Scientist: An arginine on a target strand sits amid aromatic, polar and acidic binder side chains. The target is the S4 RNA-binding domain of Rhizobium meliloti tyrosine--tRNA ligase: LGLLTLLVRAGLAASNGEARRHVQGGAVRINDDQVSDERRVIGSGDVTGDGVIKLSLGKKKHLLVRPV

The starting nanobody is: DVQLVESGGGLVQPGGSLRLSCAASGFTSSINMMGWFRQAPGKEREFIGAIFTNDGRTYYAVSEKGRFTISRDNSKNTLYLQMNSLRPEDTAVYYCAASTSRIIIIGVPSEYDYWGQGTLVTVSS

This is the structural model for those sequences.
Amino acid sequence: LGLLTLLVRAGLAASNGEARRHVQGGAVRINDDQVSDERRVIGSGDVTGDGVIKLSLGKKKHLLVRPV
Amino acid sequence: DVQLVESGGGLVQPGGSLRLSCAASGFTSSINMMGWFRQAPGKEREFIGAIFTNDGRTYYAVSEKGRFTISRDNSKNTLYLQMNSLRPEDTAVYYCAASTSRIIIIGVPSEYDYWGQGTLVTVSS
Repeated sequence: LGLLTLLVRAGLAASNGEARRHVQGGAVRINDDQVSDERRVIGSGDVTGDGVIKLSLGKKKHLLVRPV
Repeated sequence: DVQLVESGGGLVQPGGSLRLSCAASGFTSSINMMGWFRQAPGKEREFIGAIFTNDGRTYYAVSEKGRFTISRDNSKNTLYLQMNSLRPEDTAVYYCAASTSRIIIIGVPSEYDYWGQGTLVTVSS
């Protein structure tokens, strides 16, 4: 699952272009680590001990993602 | 298909407790997550919490302050929401929802494939 698609699906961006601008602007974090590569792929390797992946946009918008 | 039916709503005084139920029927083996949402008049639907069917792990909205507990009875395909210390601002229609997706963004309504029709909870003296 691509990072840009995930941001749009999560409602954190209205389009892939907006999602790309957020990533390039340094606003996107996965598990609190900033991600600058818009081509990042999100999967089971990103799951933490809580069974989830934390997706963040800025300081206030956080969502949990769980692969099953 | 899956059908979800909520029950247990009603009028309750502030400080009271209420237990909501959600009966799932149909092709329930495809469900990977069930959750509770609520919607107060004039407000957007608000995520309360969810439970994963494979391991029973629960996740609650960040704003949840520990008054609500989600549980599930696998033998009856029934999801529960125990609500304690109820307040007037808890007045809302409460919805049960289910997702069959293999990758789920918790708390996003569009991620849930099936929804109940809701049960009204009114907290008032």

With each chain numbered sequentially, not by an antibody scheme, how do they meet?

Colleague: That arginine, Arg66, faces the binder's CDR2. CDR3 pairs backbone to backbone with target Leu64, Arg66 and Val68, and reaches the helix carrying Leu6, Arg9 and Ala10. All structures and outcomes here are computed predictions, not laboratory measurements.

Scientist: Binder Arg57 hydrogen-bonds to the backbone of target Asp50. What does R57S do?

Colleague: It is predicted to be neutral. Serine loses that bond and only grazes target Arg66, so the bond seems dispensable. The parent sequence, our best so far, changes only for a beneficial mutant.

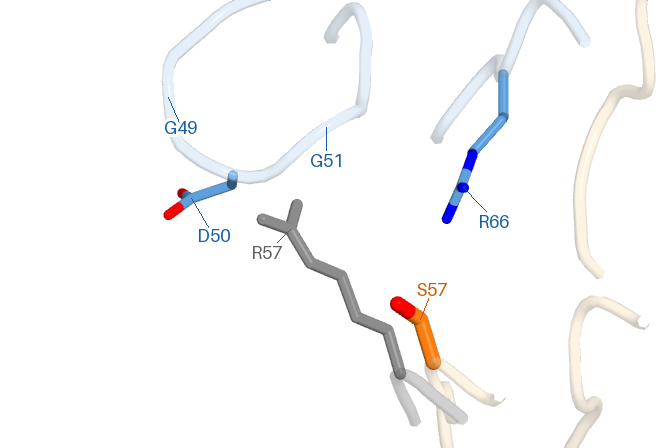
R57S near target Asp50 and Arg66, with the old side chain gray, the new one orange and target residues blue. In every panel, a dashed line is a polar contact in that particular model; the text follows the consensus of the predictions, so the two can differ.

Scientist: And T53R+I104V? Binder Thr53 has no steady contact, while Ile104 pairs with the backbone of target Arg66.

Colleague: The prediction is neutral. Arg53 finds no lasting partner, and Val104 keeps the pairing, probably because valine also suits a strand.

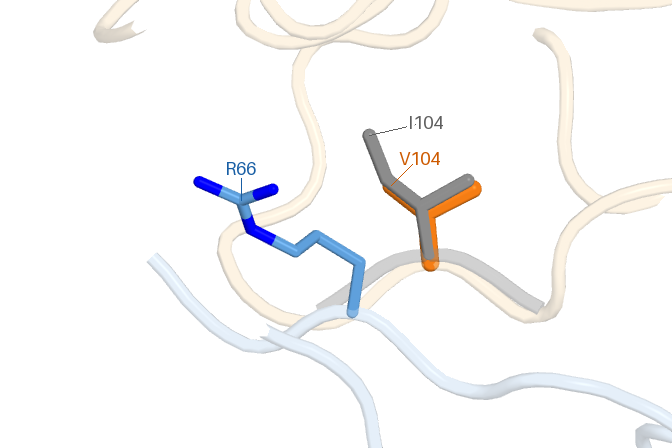
I104V beside target Arg66.

Scientist: Binder Tyr59 rests on target Val52 and hydrogen-bonds to Arg66 and the Asp50 backbone. What about Y59S?

Colleague: That is predicted to be deleterious. No reliable binding arrangement emerges, so I can only infer that serine is too short to bridge those residues.

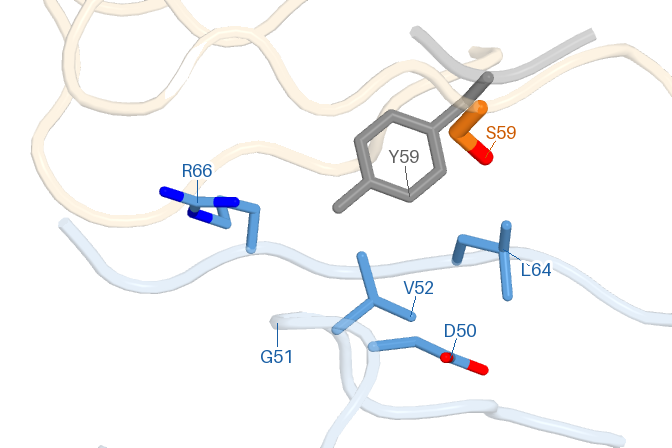
Y59S with target Asp50, Val52 and Arg66.

Scientist: R57K+G107Q changes the binder arginine bonded to target Asp50, and a CDR3 glycine without steady contacts. How does it fare?

Colleague: It is predicted to be beneficial and becomes the parent sequence. Lys57 lies against Asp50, while Gln107 touches target Leu63 and Leu64 and hydrogen-bonds to the latter's backbone. Glutamine may extend the grip along the strand, but neither mutation is isolated here.

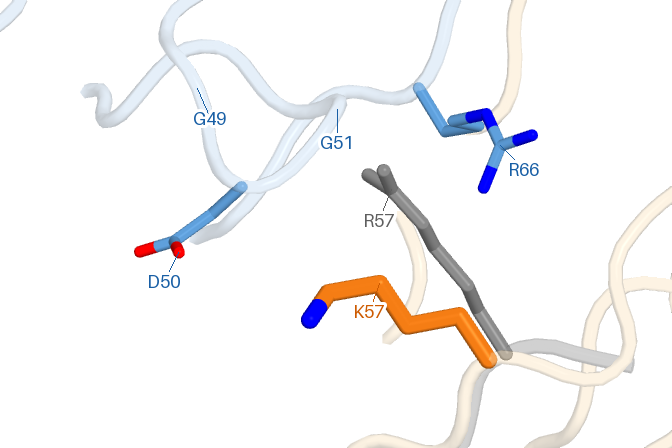
R57K near target Asp50 and Arg66.

Scientist: Binder Ser101 just brushes target Val68. What comes of S101R?

Colleague: The mutant is predicted to be strongly beneficial, and Arg101 is carried forward. It sits near target Arg9, where like charges should repel, so the contacts don't explain the gain.

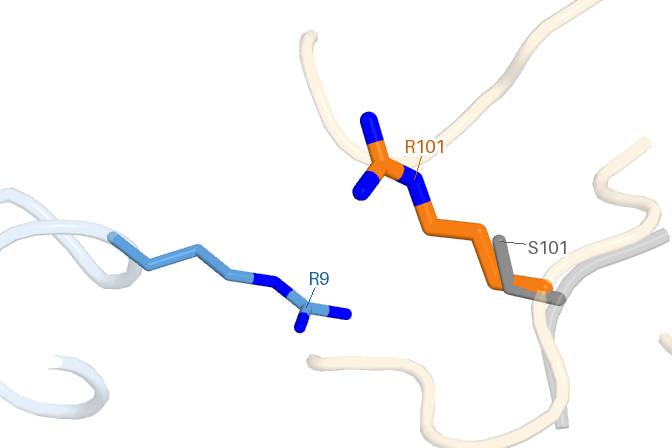
S101R beside target Arg9.

Scientist: In CDR1, Met33 now leans on target Arg66. What about M33A?

Colleague: Predicted to be beneficial, it joins the parent sequence. Ala33 has no steady contact, but binder Asn54 gains a hydrogen bond to Arg66 and Tyr59 settles against that arginine. Removing bulk may let CDR2 fit around it better.

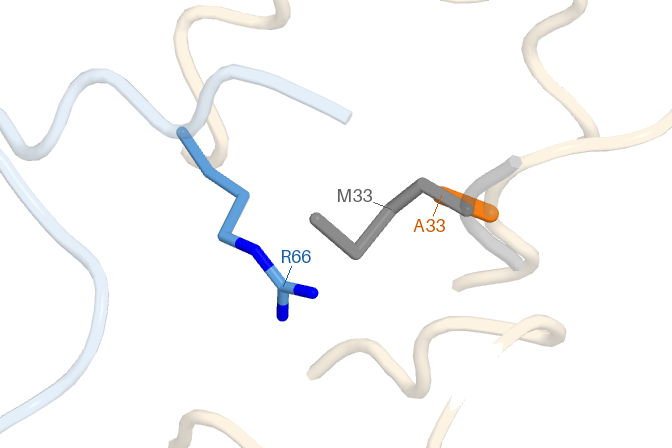
M33A beside target Arg66.

Scientist: Binder Phe52 lies against target Arg66 and Val68. How does F52N do?

Colleague: It is predicted to be strongly deleterious, and the binder cannot be placed with confidence. A small polar amide probably cannot replace the ring's broad nonpolar surface.

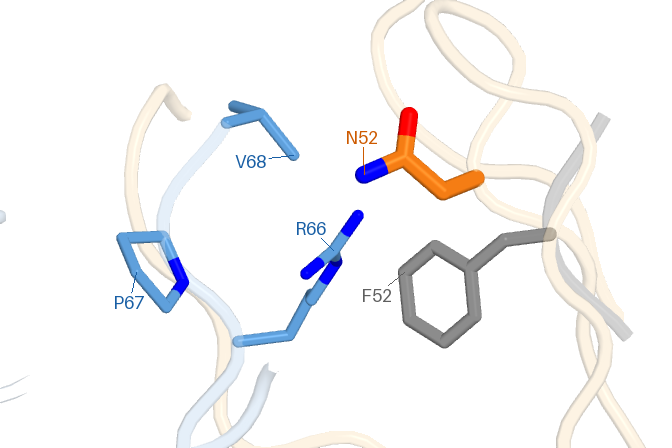
F52N with target Arg66, Pro67 and Val68.

Scientist: Binder Lys57 now touches target Asp50 and forms a salt bridge with it. And the reversal, K57R?

Colleague: That comes out neutral in the prediction, so lysine stays. Arginine trades the salt bridge for hydrogen bonds to the backbone of target Gly49 and Asp50. This tolerance suggests that Gln107 drives the earlier paired gain.

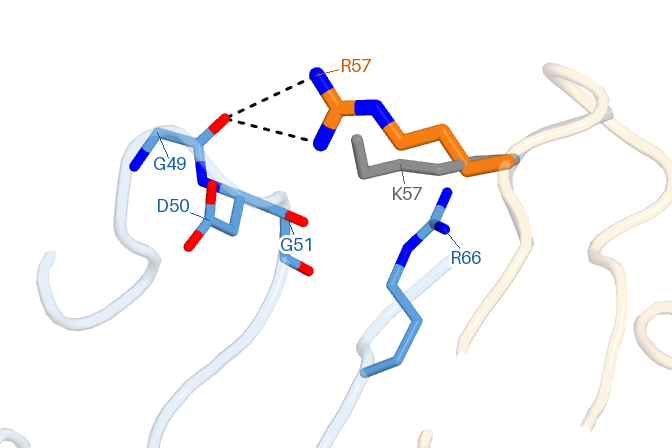
K57R near target Gly49 and Asp50.

Scientist: What if F52Y adds a hydroxyl to the binder ring touching target Arg66 and Val68?

Colleague: The predicted effect is deleterious. Tyrosine keeps contact with Arg66 and bonds to its backbone, but leaves Val68, while binder Ile103 loses target Leu1. The new bond apparently fails to repay the lost nonpolar contact.

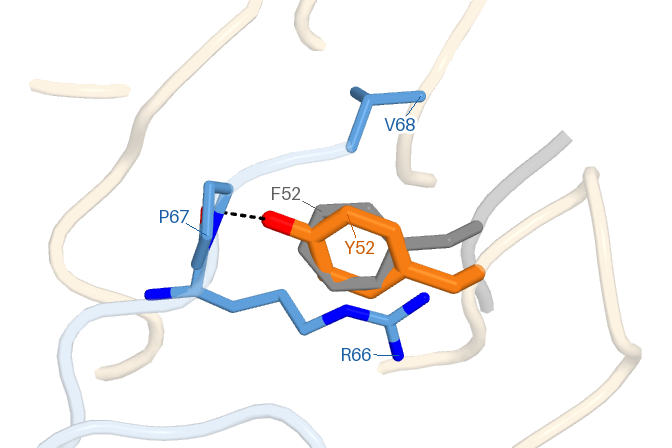
F52Y with target Arg66, Pro67 and Val68.

Scientist: Consider D55S+I103T. Binder Asp55 forms a salt bridge with target Arg66; Ile103 touches target Leu1 and Pro67, and its backbone bonds to Arg9.

Colleague: Together they are predicted to be strongly deleterious. Ser55 offers Arg66 only a hydrogen bond, and Thr103 loses Leu1. Binder Asn54 and Lys57 also lose their partners. Lost charge pairing, reduced nonpolar surface or both could be responsible.

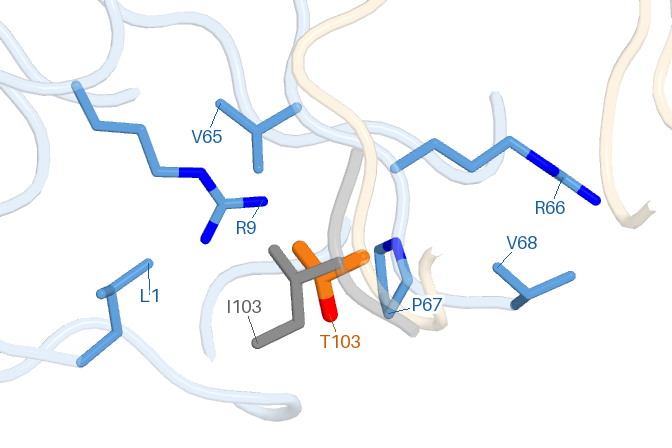
I103T with target Leu1, Arg9 and Pro67.

Scientist: And R101L+V108L? Binder Arg101 is near target Arg9, and Val108 contacts target Ala10 and Leu63.

Colleague: This pair is predicted to be neutral and is not kept. Leu108 holds the same contacts, while Leu101 skims target Arg9 and Val68. Position 101 may not need a positive charge, though the mutations could offset each other.

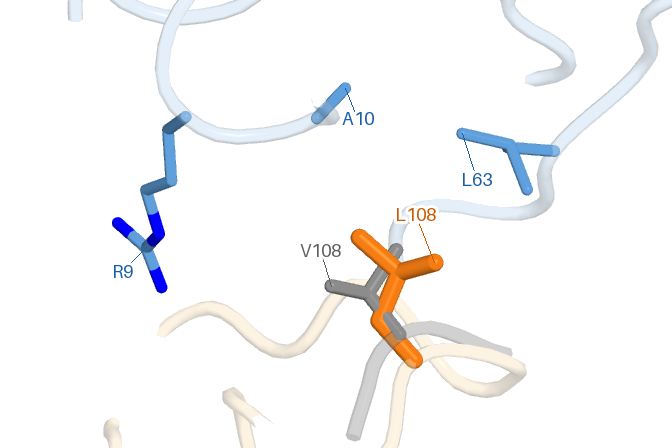
V108L with target Arg9, Ala10 and Leu63.

Scientist: Binder Ile105 sits between helix and strand, against target Leu6, Arg9, Ala10 and Leu63. What does I105M do?

Colleague: It is predicted to be strongly deleterious. Methionine keeps the helix contacts but exchanges Leu63 for Val65, and binder Val108 loses target Ala10. A flexible, unbranched chain probably fits this hollow less well.

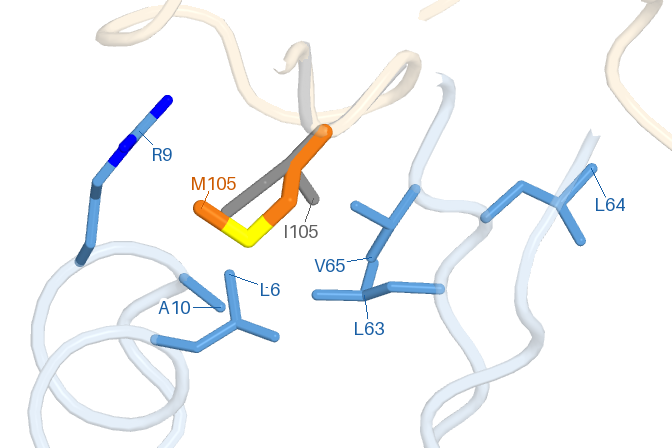
I105M among target Leu6, Arg9, Ala10, Leu63 and Val65.

Scientist: What about Q107Y? Binder Gln107 touches target Leu63 and Leu64 and bonds to the Leu64 backbone.

Colleague: The prediction is strongly deleterious. Tyrosine still touches both leucines but lacks the hydrogen bond, suggesting that the amide's bond matters beyond simply covering them.

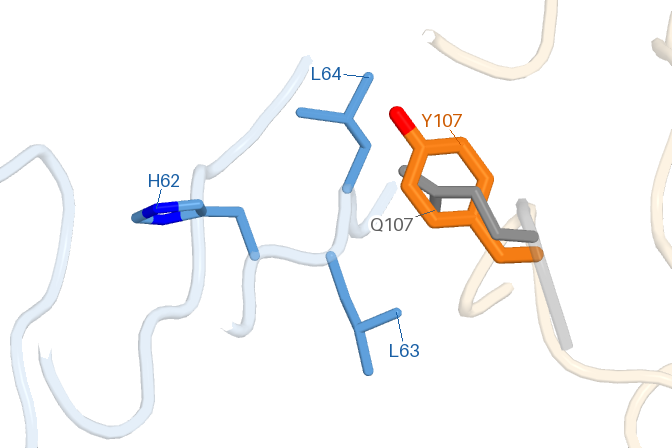
Q107Y with target His62, Leu63 and Leu64.

Scientist: And I105W, at the binder isoleucine lodged between the target helix and Leu63?

Colleague: That is predicted to be strongly deleterious too. Tryptophan keeps the old partners and adds target Leu55, Leu64 and Val65, while binder Lys57 loses its salt bridge. As with methionine, shape seems to matter more than reach.

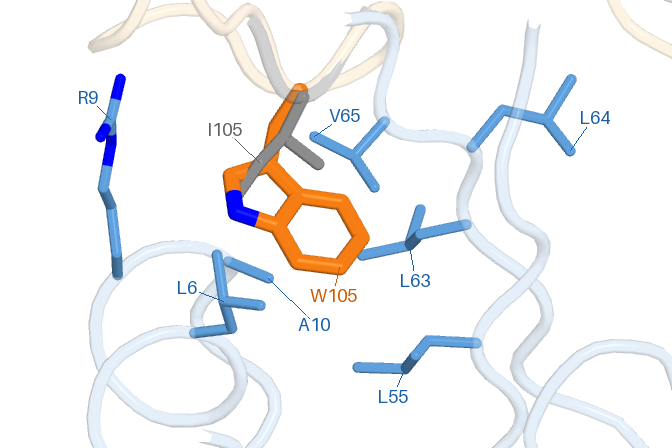
I105W among target Leu6, Arg9, Leu55, Leu63 and Val65.

Scientist: Binder Ile104 meets target Arg66 through its backbone. What happens with I104K?

Colleague: A strongly deleterious effect is predicted. Lysine keeps the pairing and touches target Val68, but binder Phe52 loses Val68 and Ile103 loses target Leu1. Since valine is tolerated, a branched nonpolar side chain may help position these neighbours.

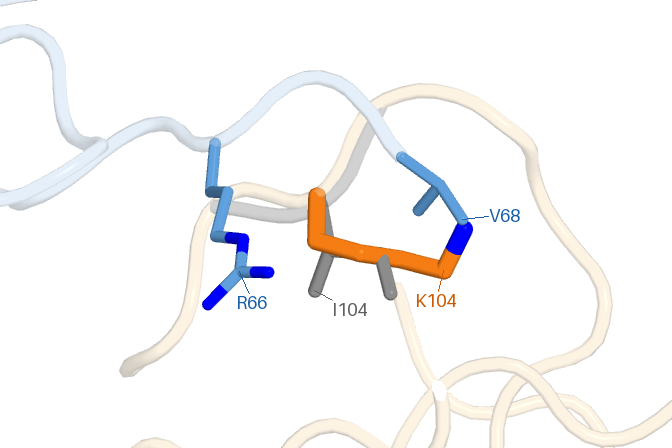
I104K beside target Arg66 and Val68.

Scientist: How about N54D+D113N? Binder Asn54 hydrogen-bonds to target Arg66, and Asp113 has no stable target partner.

Colleague: The mutant is predicted to be neutral. Asp54 forms a salt bridge with Arg66 and touches target Val68, while Asn113 stays unengaged. With binder Asp55 already there, another acid may add little.

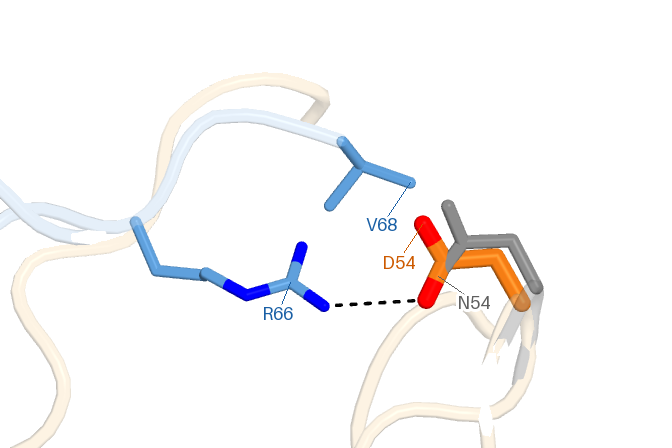
N54D beside target Arg66 and Val68.

Scientist: Binder Arg102 pairs with the backbone of target Val68. What does R102K do?

Colleague: It is predicted to be neutral, leaving the parent sequence unchanged. Lysine preserves the charge and the backbone bond, which probably explains the tolerance.

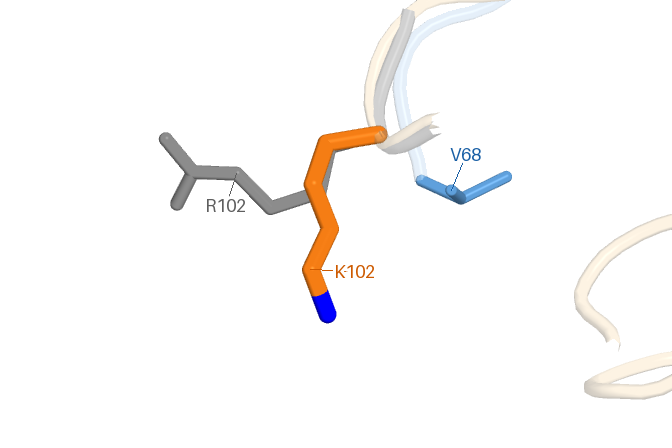
R102K beside target Val68.

Scientist: Which design is best overall?

Colleague: The one carrying M33A+R57K+S101R+G107Q, predicted to be far better than the start, with a confidently modelled interface: DVQLVESGGGLVQPGGSLRLSCAASGFTSSINAMGWFRQAPGKEREFIGAIFTNDGKTYYAVSEKGRFTISRDNSKNTLYLQMNSLRPEDTAVYYCAASTRRIIIIQVPSEYDYWGQGTLVTVSS

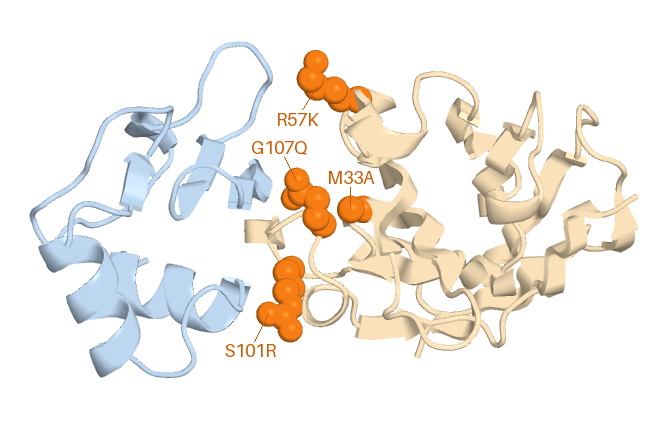
The final complex, with the target pale blue, the binder pale orange and side chains that differ from the start as orange spheres.

Scientist: So what does this target want from a binder?

Colleague: The predictions favor a CDR3 that pairs with the target strand through the backbones of positions 102, 104 and 106. They favor isoleucine or valine at 104, isoleucine at 105 between helix and strand, and glutamine at 107 to bond with target Leu64. Arginine beats serine at 101, for unclear reasons.

Around target Arg66, they favor binder Phe52 and Tyr59, with a small residue at 33. Binder Asp55 and Ile103 are best retained, though their contributions are not separated, while position 57 is permissive. They argue against small polar replacements for those aromatics, a hydroxyl on the ring at 52, lysine at 104, longer or bulkier side chains at 105, and tyrosine at 107.